# Changing a minibinder against a bacterial DUF1064 protein

The target is a bacterial DUF1064 domain-containing protein: MKKKSYRGTRCEKRTMSKCADGVARTYSVLESKYADKLEADPNVKEFRCQVLLEGLDIGKYCSDFVATKVDGELMVRECVYRKHLTKPMTAKLLDASRNFWRRRWVEDWGIVVDKKEDADGEKPTD

The starting design is a 77-residue minibinder: GSEFEVIPGLRELHLKVYRELKENGTLSPEEAIELQSIVDWLKPRMPDPKDEELDDEFKAALEELKKDAAAAAAAQQ

Folding the sequences together gives this model.
């Protein structure tokens, strides 16, 4: 199963000063907007996109955002559109991510969801 | 402006989605069965109920979902 679950989504690359690689890689409007929030957040020192979680039983998975806060603690955010939340595989991947980070002492884990669907669904707008 | 929500709890998130589909009248029998399966599968596997502690609103949603899923499963027999 591909990381992206629908057609029409492509990687957007944006120069962002708080992104550790200098370039934020996002695959949806939801991710793009959340990257903007991280860049503007004074509590965020640095963040990384698409962080591969190694050793998962369910296969390869990347966390959408892993940020280092100014106090040194990590923050993990998974971006998911509401329409995917009725799919069992989505729940399994999210649960695997949550447990992966919890075992690594990251307690600031959360799911970023859209509040409403625009006319073209979840398609990114650049 | 925020066009998104940050939700820390997986079971709460799925029950929120259930409530939204129910209120909008767009919950299919298949979705009820899937959501019940997901919420049941996400039960705490550890003795830390903080992530999975449900307030009364979500407890009520869980009971309604169980009924909807049971009715959907019976109809598909």
């Amino acid at each position: 199963m591909k990381k992206k679950s629908y057609r029409g989504t492509r990687c957007e690359k944006r120069t962002m000063s708080k992104c550790a690689d200098g370039v934020a890689r996002t695959y949806s409007v939801l991710e793009s907007k959340y990257a903007d929030k991280l860049e503007a957040d004074p509590n965020v020192k640095e963040f990384r996109c698409q962080v591969l979680l190694e050793g998962l039983d369910i296969g390869k998975y990347c966390s959408d955002f892993v940020a280092t806060k100014v106090d040194g603690e990590l923050m993990v955010r998974e971006c998911v559109y509401r329409k995917h939340l009725t799919k069992p595989m989505t729940a399994k991947l999210l649960d695997a991510s949550r447990n992966f980070w919890r075992r690594r002492w990251v307690e600031d884990w959360g799911i970023v969801v859209d509040k409403k669907e625009d006319a073209d669904g979840e398609k990114p707008t650049d | 402006g925020s066009e998104f929500e940050v939700i820390p709890g997986l079971r709460e998130l799925h029950l929120k989605v259930y409530r939204e589909l129910k209120e909008n009248g767009t919950l299919s029998p298949e979705e009820a069965i899937e959501l019940q399966s997901i919420v049941d599968w996400l039960k705490p596997r550890m003795p830390d109920p903080k992530d999975e502690e449900l307030d009364d609103e979500f407890k009520a949603a869980l009971e309604e979902l169980k009924k909807d899923a049971a009715a959907a499963a019976a109809a598909q027999q």

The binder's short strand pairs with the target backbone from I111 to K115. Its first helix lies against target L85, L94 and I111, and its second runs past target T86, P88 and A91 toward D95. All structures and binding outcomes here are computational estimates, and none has been measured.

Each candidate is compared with the parent sequence, the best design up to that point.

## E3Y/P8N/D51I

What does E3Y/P8N/D51I do to the starting design?

It is predicted to impair binding severely. In the parent sequence, E3 shares a backbone hydrogen bond with target K115, P8 grazes target W109 and G110, and D51 forms a salt bridge with target R102. Removing acids beside a basic surface may hurt, but the candidate has no reliable pose to show why it fails.

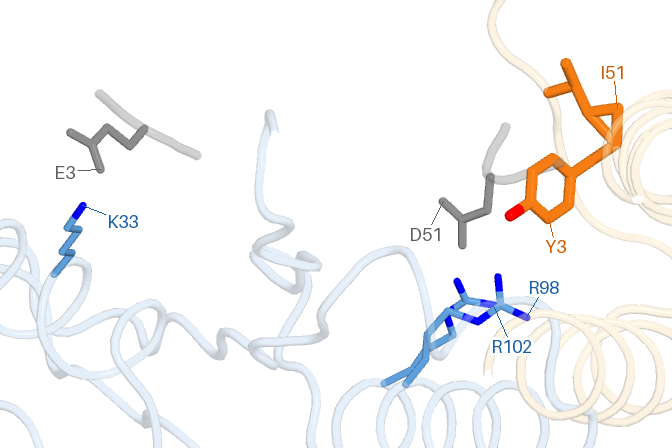
E3Y and D51I overlaid on the earlier pose, with old side chains gray, new ones orange and target K33, R98 and R102 blue. Here and below, any dashes link polar atoms that lie close in one sampled model; only those that persist from model to model count as bonds in the text.

## F4M/I7Y/E34N

How does F4M/I7Y/E34N fare?

It is predicted to improve binding and becomes the parent sequence. Flexible M4 keeps phenylalanine's contacts with target Y34, K37 and V112 and adds L30 and K33. Y7 retains the backbone bond to target I111, while also hydrogen bonding to R82 and packing against V113. N34 touches target P88 as glutamate did. The added strand contacts may explain the gain, though no change is isolated.

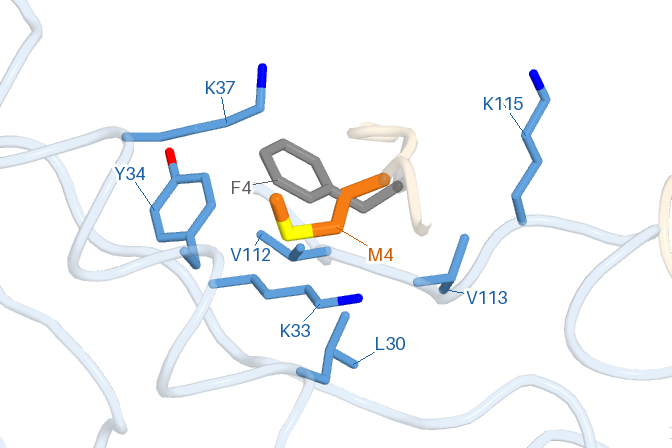
F4M among target L30, K33, Y34, K37 and V112.

## R45F

What happens with R45F?

This change is predicted to be damaging. The binder trades its salt bridge with target D95 for packing against target R98 and R102, and binder D48 pairs with R98. A neutral ring apparently suits this charged patch less well than arginine.

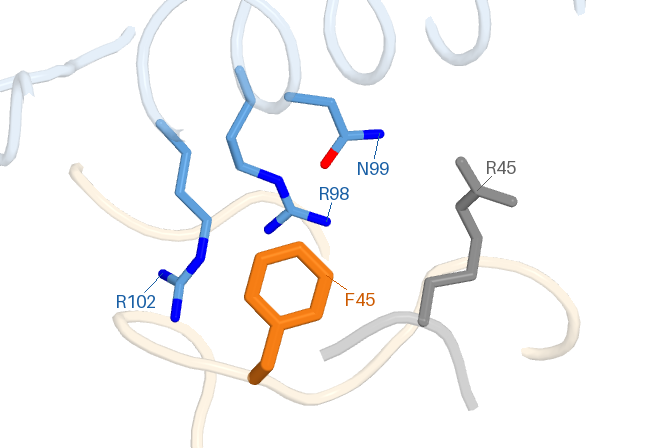
R45F near target R98, N99 and R102, with the old binder overlaid on the new pose.

## E20W/L21K

And E20W/L21K, in the first helix?

The pair is predicted to be advantageous and is carried forward. E20 formed a salt bridge with target R82 and touched K116; W20 instead packs against R82, whose flat charged group can suit an aromatic ring. K21 rests against target T86, which leucine only brushed. Either change could be responsible.

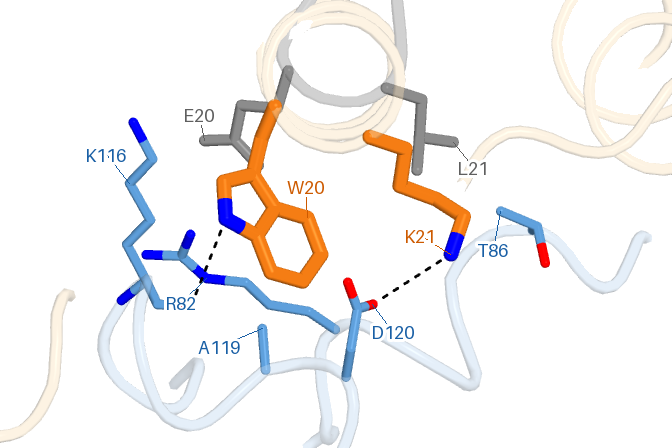
E20W and L21K beside target R82, T86 and K116.

## W41F

What follows from W41F?

It is predicted to be tolerated, without a gain, so the parent sequence stays. Phenylalanine covers target K92 and D95 as tryptophan does, suggesting that the smaller ring is enough.

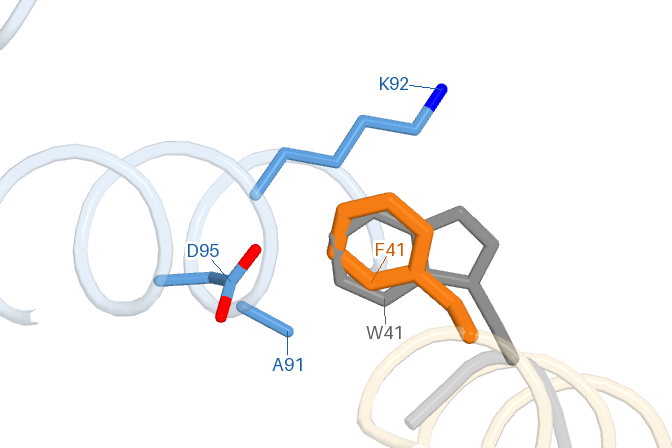
W41F next to target A91, K92 and D95.

## T26I/R45E

How does T26I/R45E affect the design?

It is predicted to impair binding. Neither threonine nor isoleucine at binder position 26 makes lasting target contact. E45 loses the salt bridge with target D95 and finds no other partner. An acid is a poor match for D95, making R45E the likelier cause.

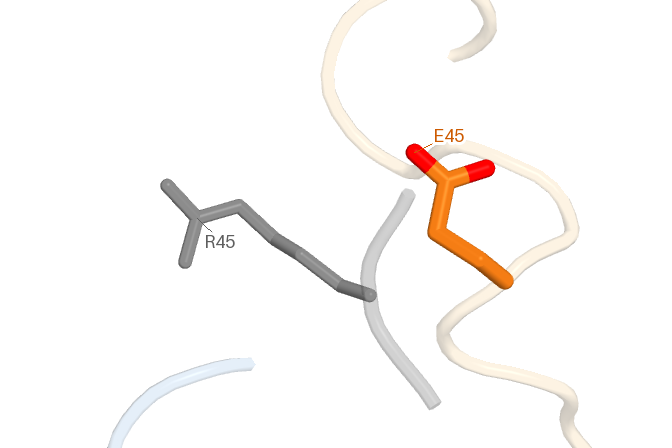
R45E, with the old binder overlaid on the new pose.

## E31F/P47A

What comes of E31F/P47A?

This candidate is predicted to be very damaging. F31 touches target T86 as glutamate did, but A47 gives up proline's packing against target R98 and R102. Binder L10, K21 and N34 also lose contacts, hinting at a wider shift that cannot be assigned to either change.

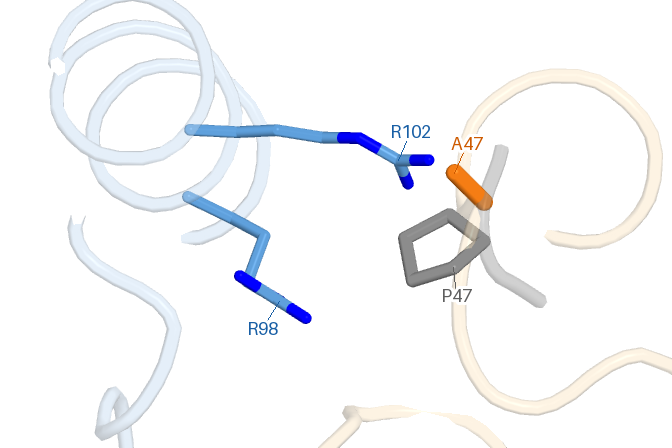
P47A near target R98 and R102.

## E5R/L42R

What is the effect of E5R/L42R?

It is predicted to impair binding sharply. R5 keeps the backbone bond to target V113 but brings positive charge close to target K115. R42 loses leucine's faint contact with target D95 and R98. Repulsion from this basic target is a plausible cause.

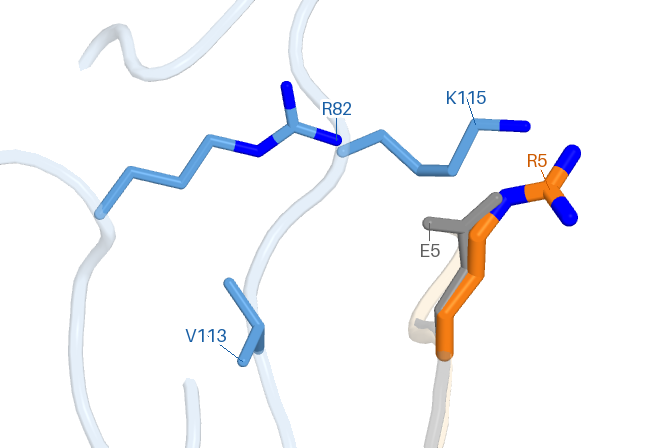
E5R beside target R82, V113 and K115.

## E5K/L42R

What about E5K/L42R?

This pair is also predicted to be severely damaging. K5 preserves the bond to target V113 and packs against K115, while binder E3 loses its salt bridge to that lysine. R42 again has no lasting contact. Since both candidates carry L42R, the harm could come from either position.

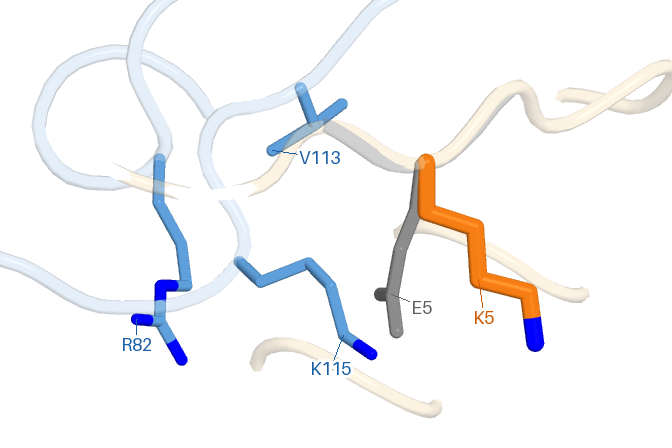
E5K beside target R82, V113 and K115.

## M4F

What happens when M4F restores the original residue?

The reversal is predicted to be tolerated, and M4 stays. F4 packs against target K33, Y34, K37 and V112 but misses L30. Either hydrophobic side chain seems to fit, suggesting that the earlier gain owed more to I7Y or E34N.

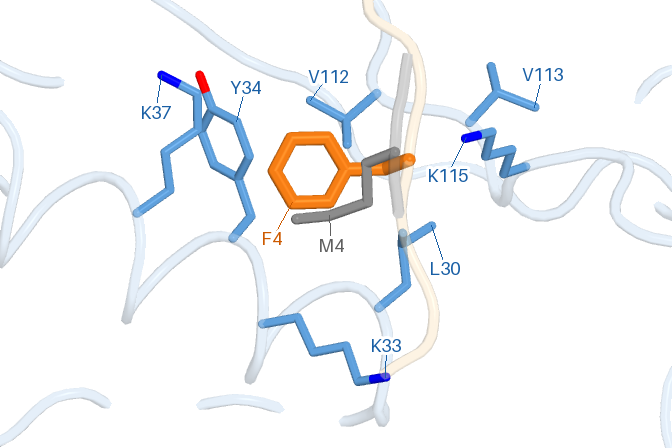
M4F among target L30, K33, Y34, K37 and V112.

## L42W/P47H

How does L42W/P47H compare?

It is predicted to impair binding. W42 only skims target A91, where leucine skimmed D95 and R98, and H47 loses proline's packing against target R98 and R102. The extra bulk seems to add little useful contact, though the two effects cannot be separated.

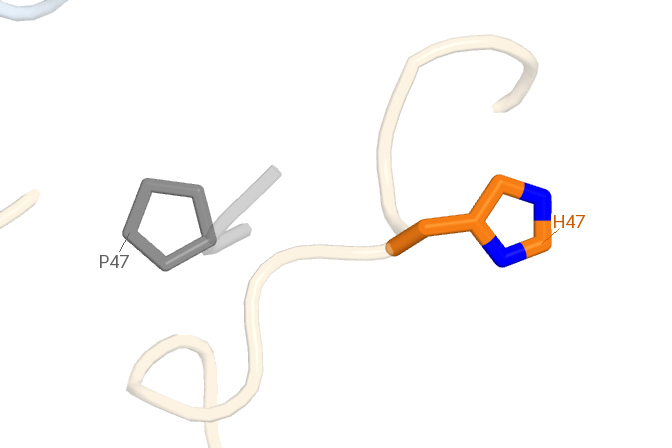
P47H, with the old binder overlaid on the new pose.

## P47Y

What does P47Y do on its own?

It is predicted to be neutral and is not kept. Tyrosine still packs against target R102, though no longer against R98, and binder D48 loses its salt bridge with R98. Proline therefore appears replaceable here.

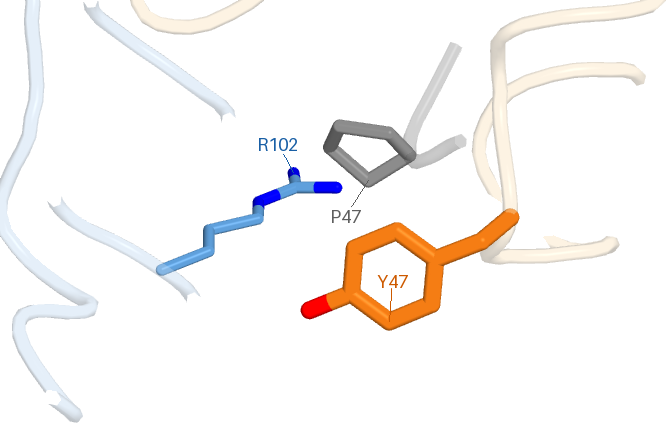
P47Y beside target R102, with the old binder overlaid on the new pose.

## Y7I/M46P

Where does Y7I/M46P leave the design?

The pair is predicted to be damaging. I7 keeps the backbone bond to target I111 but loses tyrosine's packing against V113. P46 drops methionine's light contact with target R98, N99 and R102. This fits a useful role for Y7, although proline could also distort the binder's loop.

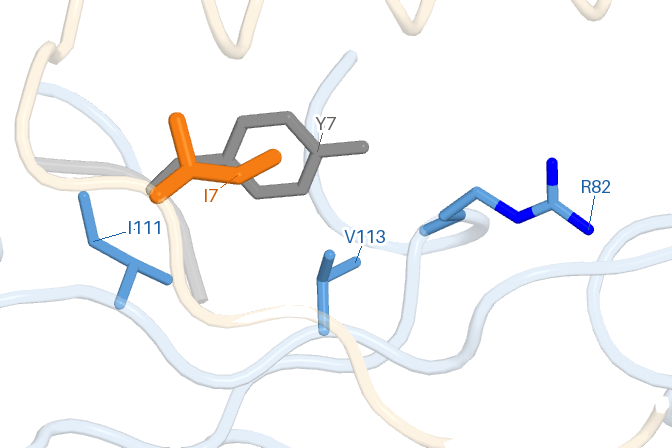
Y7I near target R82, I111 and V113.

## L35Y

What results from L35Y, in the second helix?

It is predicted to impair binding drastically, and no dependable pose emerges. L35 packs against target T86 in the parent sequence. A larger ring with a polar tip may not fit there, but this remains conjecture.

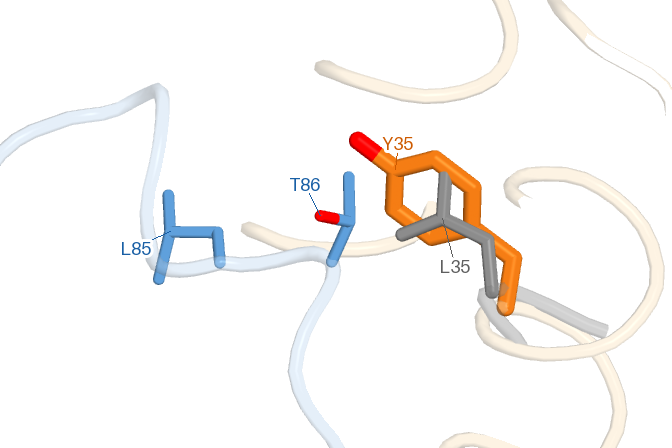
L35Y near target L85 and T86.

## D48A

How does the loop change D48A turn out?

It is predicted to improve binding and gives the new parent sequence. D48 formed a salt bridge with target R98, whereas alanine makes no lasting contact. Binder M46 now packs against R98, and binder I38 reaches target K87. R45 loses its bridge to target D95, while its backbone hydrogen bonds to R98. Removing the acid may let this region settle better, so the D95 bridge cannot be assumed essential.

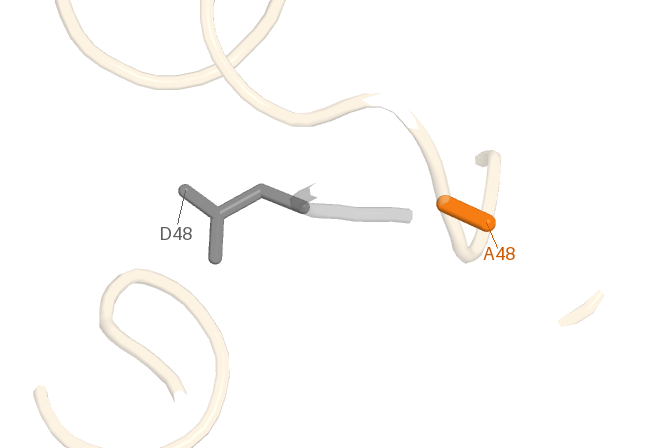
D48A, with the old binder overlaid on the new pose.

## S2G/L10P/V17L

What does S2G/L10P/V17L bring?

It is predicted to be highly damaging and is discarded. Position 2 remains at the edge of the interface, and L17 touches target L85 as valine did. P10 keeps target I111 but loses leucine's contacts with L94 and D95. Proline also tends to disrupt helices, making L10P the leading, though unproven, suspect.

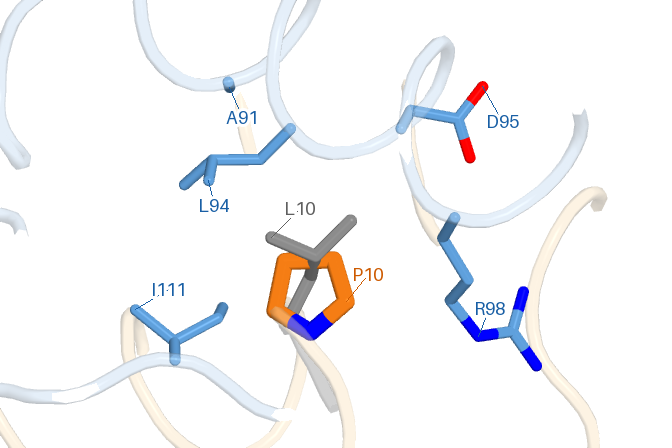
L10P near target L94, D95 and I111.

## What this target wants from a binder

The best design carries F4M/I7Y/E20W/L21K/E34N/D48A: GSEMEVYPGLRELHLKVYRWKKENGTLSPEEAINLQSIVDWLKPRMPAPKDEELDDEFKAALEELKKDAAAAAAAQQ

It is predicted to bind far better than the starting design, with a confidently modelled interface.

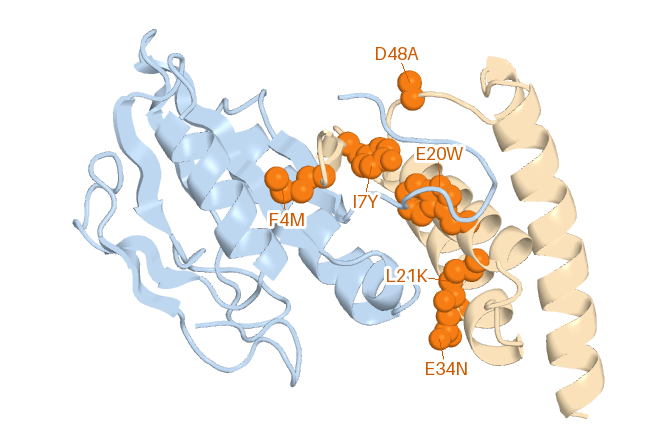
The final complex, with the target pale blue, the binder pale orange and changed side chains as orange spheres.

The predictions favor a binder strand paired with target I111 to K115, with methionine or phenylalanine at position 4 against target Y34 and V112, and probably tyrosine at 7 against V113. In the first helix, hydrophobic L10, L13 and V17 cover target L85, L94 and I111, while W20 and K21, favored as a pair, meet target R82 and T86.

In the second helix, the predictions favor leucine at 35 against target T86, either tryptophan or phenylalanine at 41 over target K92 and D95, and arginine at 45. Binder I38 spans target T86 to A91 throughout much of the series. In the following loop, alanine is preferred to aspartate at 48, despite the lost salt bridge.

Changes to avoid are tyrosine at 35 and phenylalanine at 45. Evidence from combined changes also argues against positive charges at both 5 and 42, an acid at 45 and proline at 10.